# Antibody variants against an HMA domain-containing protein

The surface that this antibody Fv covers on its target, an HMA domain-containing protein, consists largely of loops. One presents a tryptophan to VH. Another, rich in acidic residues, lies mainly against VL, which also reaches the neighbouring strands. All the complexes described here are computed models, so the contacts and binding outcomes are predictions rather than measurements.

Target sequence: MKTILVFKTSVWGESQVRQLRPLLNQLVNKDGCWNFDLEDCDNILRVETQAVQAPSIASLLHSNGFHCEELH

Starting design: VH: EVQLVQSGAEVKKPGESLKISCKGSGYTFTDDPIGWVRQMPGKGLEWMGIINPKSSIARYSPSFQGQVTISADKSITTAYLQWSSLKASDTAMYYCARVPYHGRGKFDYWGQGTLVTVSS VL: DIVMTQTPLSSPVTLGQPASISCRSSQSLVNLEGDNRLSWLQQRPGQPPRLLIYKASTRLSGVPDRFSGSGAGTDFTLKISRVEAEDVGVYYCMQNKRKPLTFGGGTKVEIK

This is the structural model for those sequences.
Amino acid sequence: MKTILVFKTSVWGESQVRQLRPLLNQLVNKDGCWNFDLEDCDNILRVETQAVQAPSIASLLHSNGFHCEELH
Amino acid sequence: EVQLVQSGAEVKKPGESLKISCKGSGYTFTDDPIGWVRQMPGKGLEWMGIINPKSSIARYSPSFQGQVTISADKSITTAYLQWSSLKASDTAMYYCARVPYHGRGKFDYWGQGTLVTVSS
Amino acid sequence: DIVMTQTPLSSPVTLGQPASISCRSSQSLVNLEGDNRLSWLQQRPGQPPRLLIYKASTRLSGVPDRFSGSGAGTDFTLKISRVEAEDVGVYYCMQNKRKPLTFGGGTKVEIK
């Protein structure tokens, strides 16, 4: 069962998205997808996944120097 | 105790360059972005852009993209607004304001403003 | 871009009487957390702007309770219950839902 995870982040620009892309692709893998909406003032990350848990996404961003907070 | 102190008024001619400053104190400078707002004489407020001082990544309003450069030097807790070639239409008051990432309202503290006058 | 429209352009009021300022946005300002990303700023003559209210109705610490914000979605109101002399100035609404951040055109409050 796929779920939608939504995060408020401190990711600001395309260069940072490029930095995170291989890491997010590896974590979310072929059974999910992700995208950023950087025109939203909360710099939204959206993840559709069957298996990945929100803390794993948050840990990935935190270890790369970004704030990341799940929105419920 | 949060303060944003801007550089003093400037009188310039068209074609000259200019860099004005906004020094933050009383908070951790890299925690909160700094935005720049223009107010033309007798007119309203216009958002010019914003910078994340931690990453040095700036985002611009489309109206100002390519017209100005926003930068920051976190070692001296200072943000900058810069023109390579001023126009008479750049005559305005320029404000910096803090844009907290969490909790509080955006633009919660404002600098005193820097008046820029560009005349031939 | 989200267009912010304020009415009236000017609001002359008698001291001690209420003032009401309207702000409308071209798109909903509700974010994914359910917050209305609408702020009200006051600019007294010769001064920088000052944040009064954020999230449509939350008063910043130190702002008198005669200022109140209301509304949701695309329609918002700032009310001053009893206008005082120090309330003279221009009031702006501002949205921070989507970039670029945009302001209303301003409403001048003055004593008649």

Numbering runs sequentially along each chain and follows no antibody scheme. Binder residues carry the label VH or VL, and residues without it belong to the target.

## The tryptophan pocket and the acidic loop

The first variant, VH I50V, is predicted to be neutral, and the starting design remains the running best. VH Ile50, in CDR-H2, is among the side chains surrounding target Trp12. Valine keeps that contact despite being a carbon smaller, which suggests some latitude in this wall of the pocket.

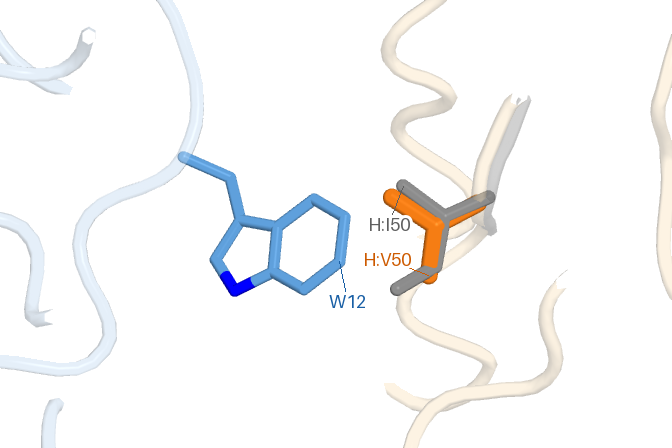
VH I50V beside target Trp12, with the old side chain in gray, the new one in orange and the target in blue. Here and below, any dashes link polar atoms that lie close in one sampled model; the discussion ignores those that don't recur across predictions.

VL K99P underperforms in silico. In CDR-L3, VL Lys99 hydrogen-bonds to target Asn43 and to the backbone of Leu38 and Asp40, while its own main chain pairs with that of Glu39. The proline variant cannot be placed reliably on the target. Proline lacks an amide hydrogen and restricts the backbone, so it may disrupt that pairing.

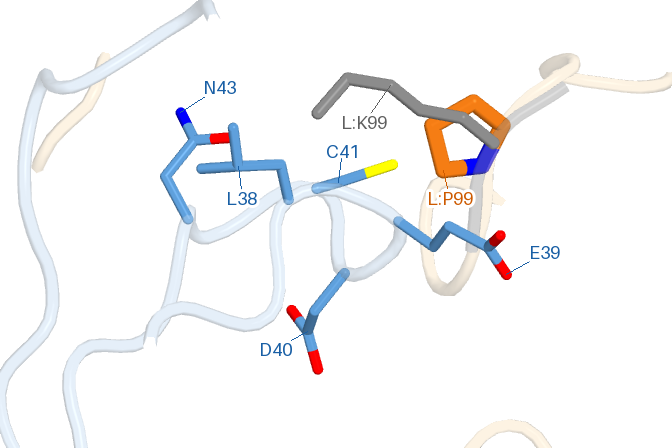
VL K99P with target Leu38 through Cys41 and Asn43.

The CDR-L1 replacement VL R37Q is predicted to be tolerated, but is not carried forward. The arginine only grazes target Asp42, and the glutamine makes no lasting contact. Elsewhere, VH His102 gains hydrogen bonding and packing with target His67, to no net advantage.

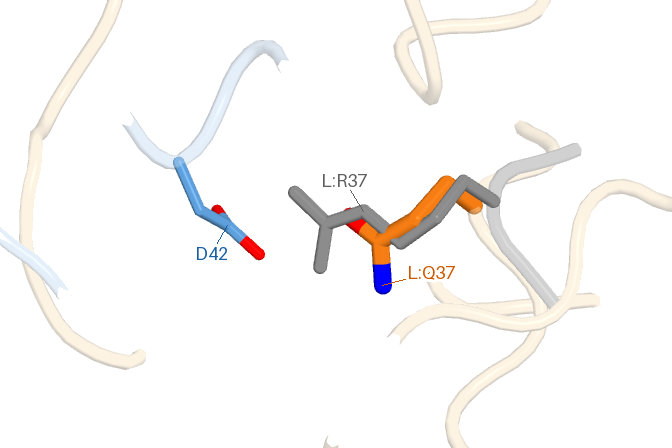
VL R37Q near target Asp42.

Back in CDR-H2, VH N52Y is predicted to be deleterious. Tyrosine touches target Trp12 as the asparagine does, but VH Pro33 and VH Ile50 lose their hold on that ring, and VH Ile57 leaves Gln16. The larger side chain probably crowds the tryptophan away from its other partners. New packing between VL Lys99 and target Cys41 does not compensate.

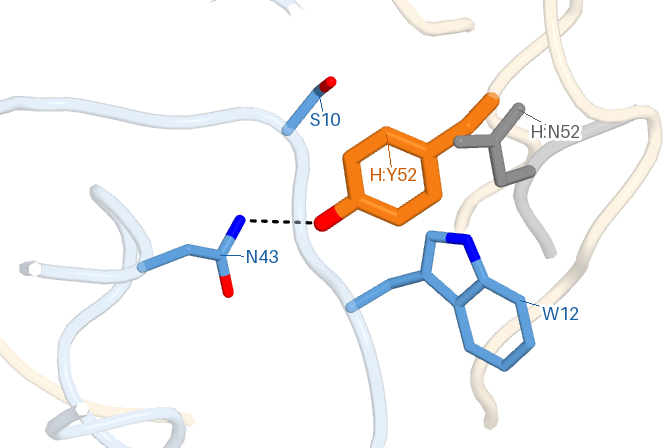
VH N52Y with target Ser10, Trp12 and Asn43.

Combining VH I50L/R59Y with VL K97V is neutral by the score, so the running best stands. Both new VH side chains still rest against target Trp12, but the hydrogen bonds from VH Arg59 to the Trp12 and Leu38 backbone disappear, as does its salt bridge to Glu39. VL Val97 keeps the main-chain bond to Cys41 and gives up the salt bridge to Asp40. Meanwhile VL Arg98 forms an ion pair with Glu39, and VL Lys99 settles against Glu39 and Cys41. These gains may offset the losses, though the individual effects cannot be separated here.

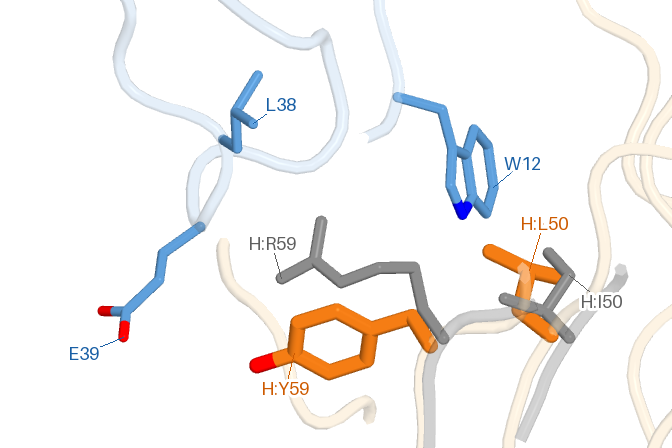
VH I50L/R59Y with target Trp12, Leu38 and Glu39.

VL R98M, in CDR-L3, is predicted to be severely damaging. VL Arg98 forms a salt bridge with target Asp37 and lies along Glu39, whereas the methionine variant yields no trustworthy binding geometry. Methionine is long and flexible but uncharged, so the acidic patch appears to need more than a side chain of suitable length.

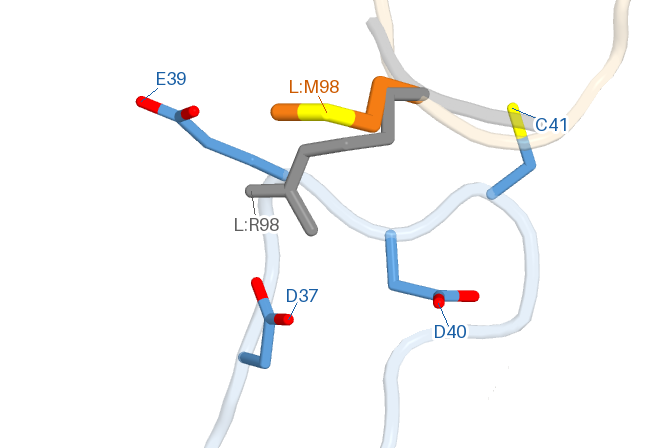
VL R98M with target Asp37, Glu39, Asp40 and Cys41.

An aromatic replacement at the same site, VL R98Y, is also far inferior by the score. Again the complex is too uncertain to assign new contacts. Tyrosine offers a packing surface and a hydroxyl, but no ion pair with target Asp37. Together, these variants point to the arginine's positively charged tip as the likely requirement.

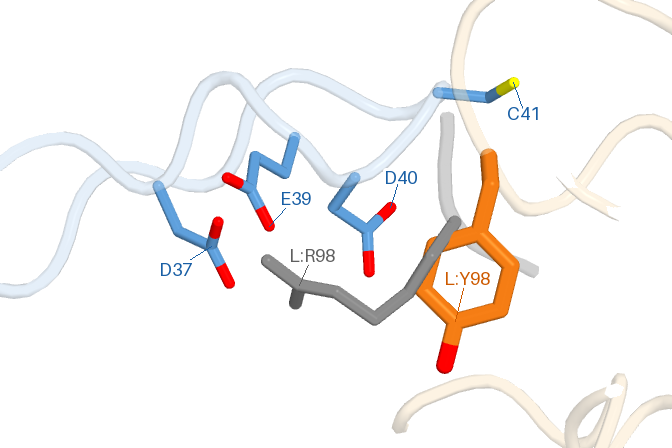
VL R98Y with target Asp37 and Glu39 through Cys41.

## CDR-H3 and the adjoining CDR-L3

VH G105Y outperforms the starting design in silico and becomes the running best. Neither the glycine nor the tyrosine at this CDR-H3 position holds a consistent contact with the target in this comparison, so the contacts do not explain the gain. Replacing a flexible glycine might steady the loop.

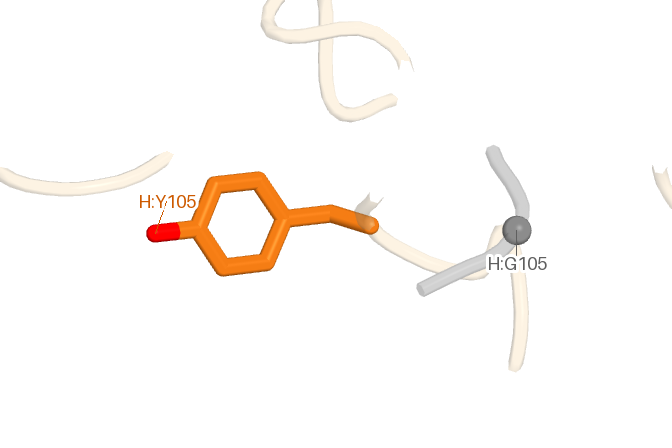
VH G105Y, with the previous binder superimposed on the new pose.

Next door, VH K106Y is predicted to be advantageous and joins the running best. Neither side chain engages the target persistently, and the only change at the interface is that VH Tyr101 stops packing against target Ser10. The source of the benefit is therefore unclear, and may be indirect.

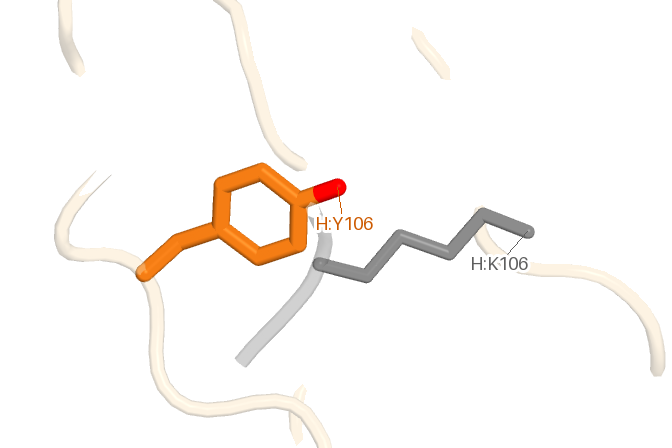
VH K106Y, with the previous binder overlaid on the new pose.

On this background, VL K97Y is inferior by the score. The main-chain bond to target Cys41 survives but the salt bridge to Asp40 is lost, while VL Lys99 picks up a hydrogen bond to the Asp40 backbone. Losing the charge may contribute. However, valine also removes it in the earlier neutral combination, so the ring's bulk or the different background could matter as well.

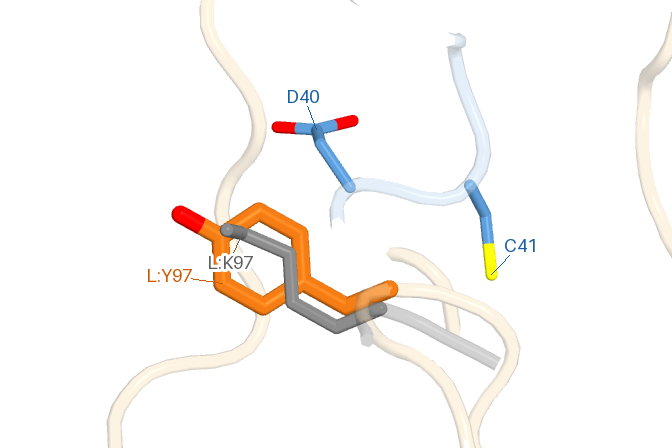
VL K97Y beside target Asp40 and Cys41.

VH G103D makes no appreciable difference in silico and is not kept. Glycine and aspartate both lack stable target contacts at this CDR-H3 site, which may be why an added negative charge is tolerated.

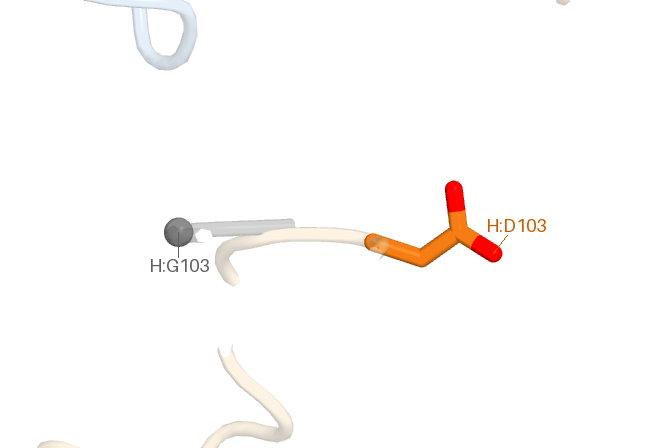
VH G103D, with the previous binder laid over the new pose.

## CDR-H2 and the VL loops

The variant joining VH K54G with VL T58N/K99Y is predicted to be beneficial, and all three replacements enter the running best. VH position 54, in CDR-H2, and VL position 58, in CDR-L2, have no sustained target contact before or after. VL Tyr99 retains the backbone pairing and packing with target Glu39 and adds packing against Cys41, while dropping the lysine's hydrogen bonds to Leu38 and Asn43.

The surroundings adjust too. VH Ile57 reaches Gly13 and VH Arg59 now bonds to Asn43. VH Tyr105 loses a contact with Cys41 that it has acquired by this stage, VL Glu33 no longer leans on Lys8, and VL Lys97 loses its salt bridge to Asp40. VL Tyr99 is a plausible contributor, since unlike proline it preserves the main-chain pairing, but no single replacement can take the credit.

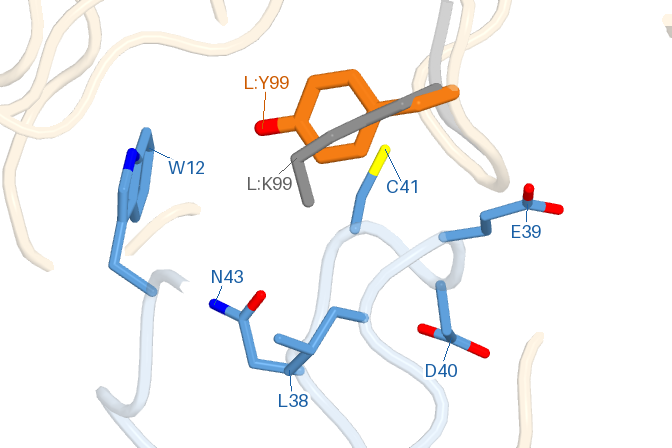
VL K99Y with target Trp12, Leu38 through Cys41, and Asn43.

Tried alone on the new running best, VH I50L is predicted to be neutral and is left out. Leucine meets target Trp12 just as isoleucine does. With the valine result, this suggests that aliphatic contact matters more here than the exact branching.

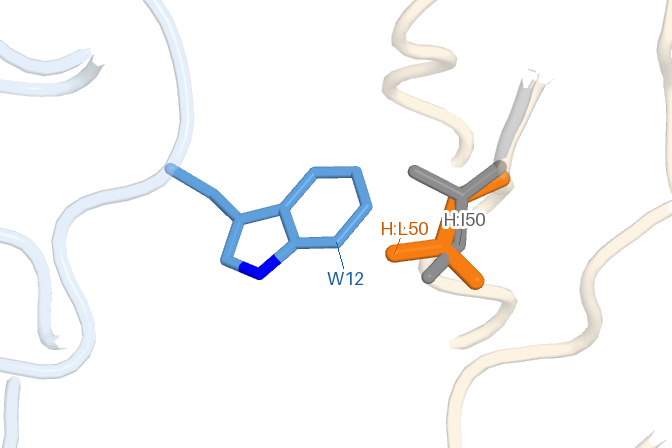
VH I50L beside target Trp12.

VH R59S underperforms the running best in silico. The arginine lies against target Trp12 and hydrogen-bonds to Asn43 and the backbone of Trp12 and Leu38, thereby linking both target loops. Serine maintains none of this, and the return of the salt bridge between VL Lys97 and Asp40 does not make up for it. Because tyrosine keeps the Trp12 contact in the earlier neutral combination, serine's short reach is a likely cause.

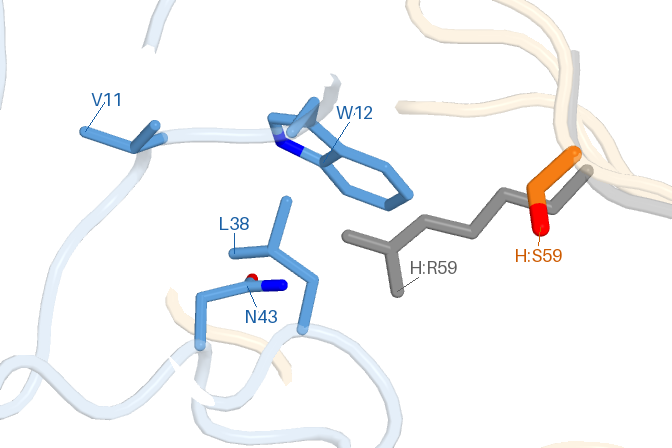
VH R59S with target Val11, Trp12, Leu38 and Asn43.

The charge reversal VL E33K, in CDR-L1, is predicted to be strongly deleterious. VL Glu33 sits near the like charges of target Asp42 and Glu69, but it also forms a salt bridge with Lys8 and touches Leu71. The lysine instead bonds to the Leu71 backbone and rests against Leu71 and His72, while VH Tyr106 gains a hydrogen bond to the Cys41 backbone. The pairing with Lys8 apparently outweighs both the nearby repulsion and these new contacts.

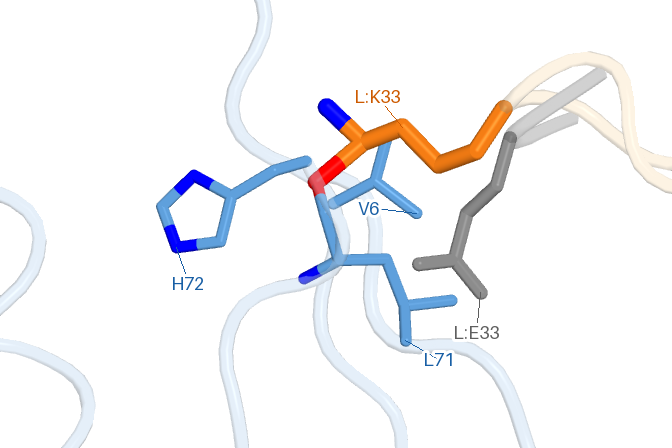
VL E33K with target Val6, Leu71 and His72, the previous binder superimposed on the new pose.

## The whole interface

The best design overall carries VH K54G/G105Y/K106Y and VL T58N/K99Y. It is far superior to the start by the score, and its interface is modelled with confidence.

Final design: VH: EVQLVQSGAEVKKPGESLKISCKGSGYTFTDDPIGWVRQMPGKGLEWMGIINPGSSIARYSPSFQGQVTISADKSITTAYLQWSSLKASDTAMYYCARVPYHGRYYFDYWGQGTLVTVSS VL: DIVMTQTPLSSPVTLGQPASISCRSSQSLVNLEGDNRLSWLQQRPGQPPRLLIYKASNRLSGVPDRFSGSGAGTDFTLKISRVEAEDVGVYYCMQNKRYPLTFGGGTKVEIK

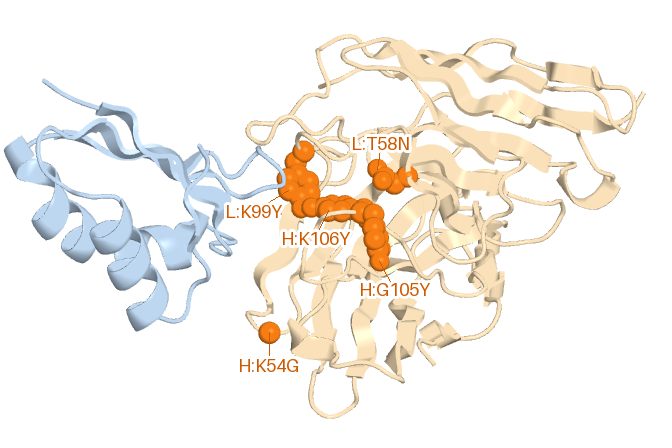
The final complex, with the target in pale blue, the binder in pale orange and side chains that differ from the start as orange spheres.

Around target Trp12, the predictions favor a pocket built from VH Pro33, VH Ile50, VH Asn52, VH Ile57 and VH Arg59. VH position 50 accepts valine, isoleucine or leucine. VH position 52 does better with compact asparagine than with tyrosine, and VH position 59 needs enough length to reach the tryptophan, with arginine adding bonds to the target backbone.

Along the acidic loop, they favor VL Arg98 against Asp37 and Glu39, flanked by main-chain bonds from VL position 97 to Cys41 and from VL position 99 to Glu39. Lysine suits the first flanking site, and tyrosine or lysine the second. In CDR-L1, VL Glu33 should stay acidic to meet Lys8. The final model also has VL Leu32 covering Ile44 and Leu71, and VL Asn31 and VL Arg37 engaging Asp42. Tyrosines at VH positions 105 and 106 are favored for reasons the contacts leave open.

The predictions argue most strongly against an uncharged residue at VL position 98 or a positive one at VL position 33. They also disfavor proline at VL position 99, tyrosine at VH position 52 or VL position 97, and serine at VH position 59.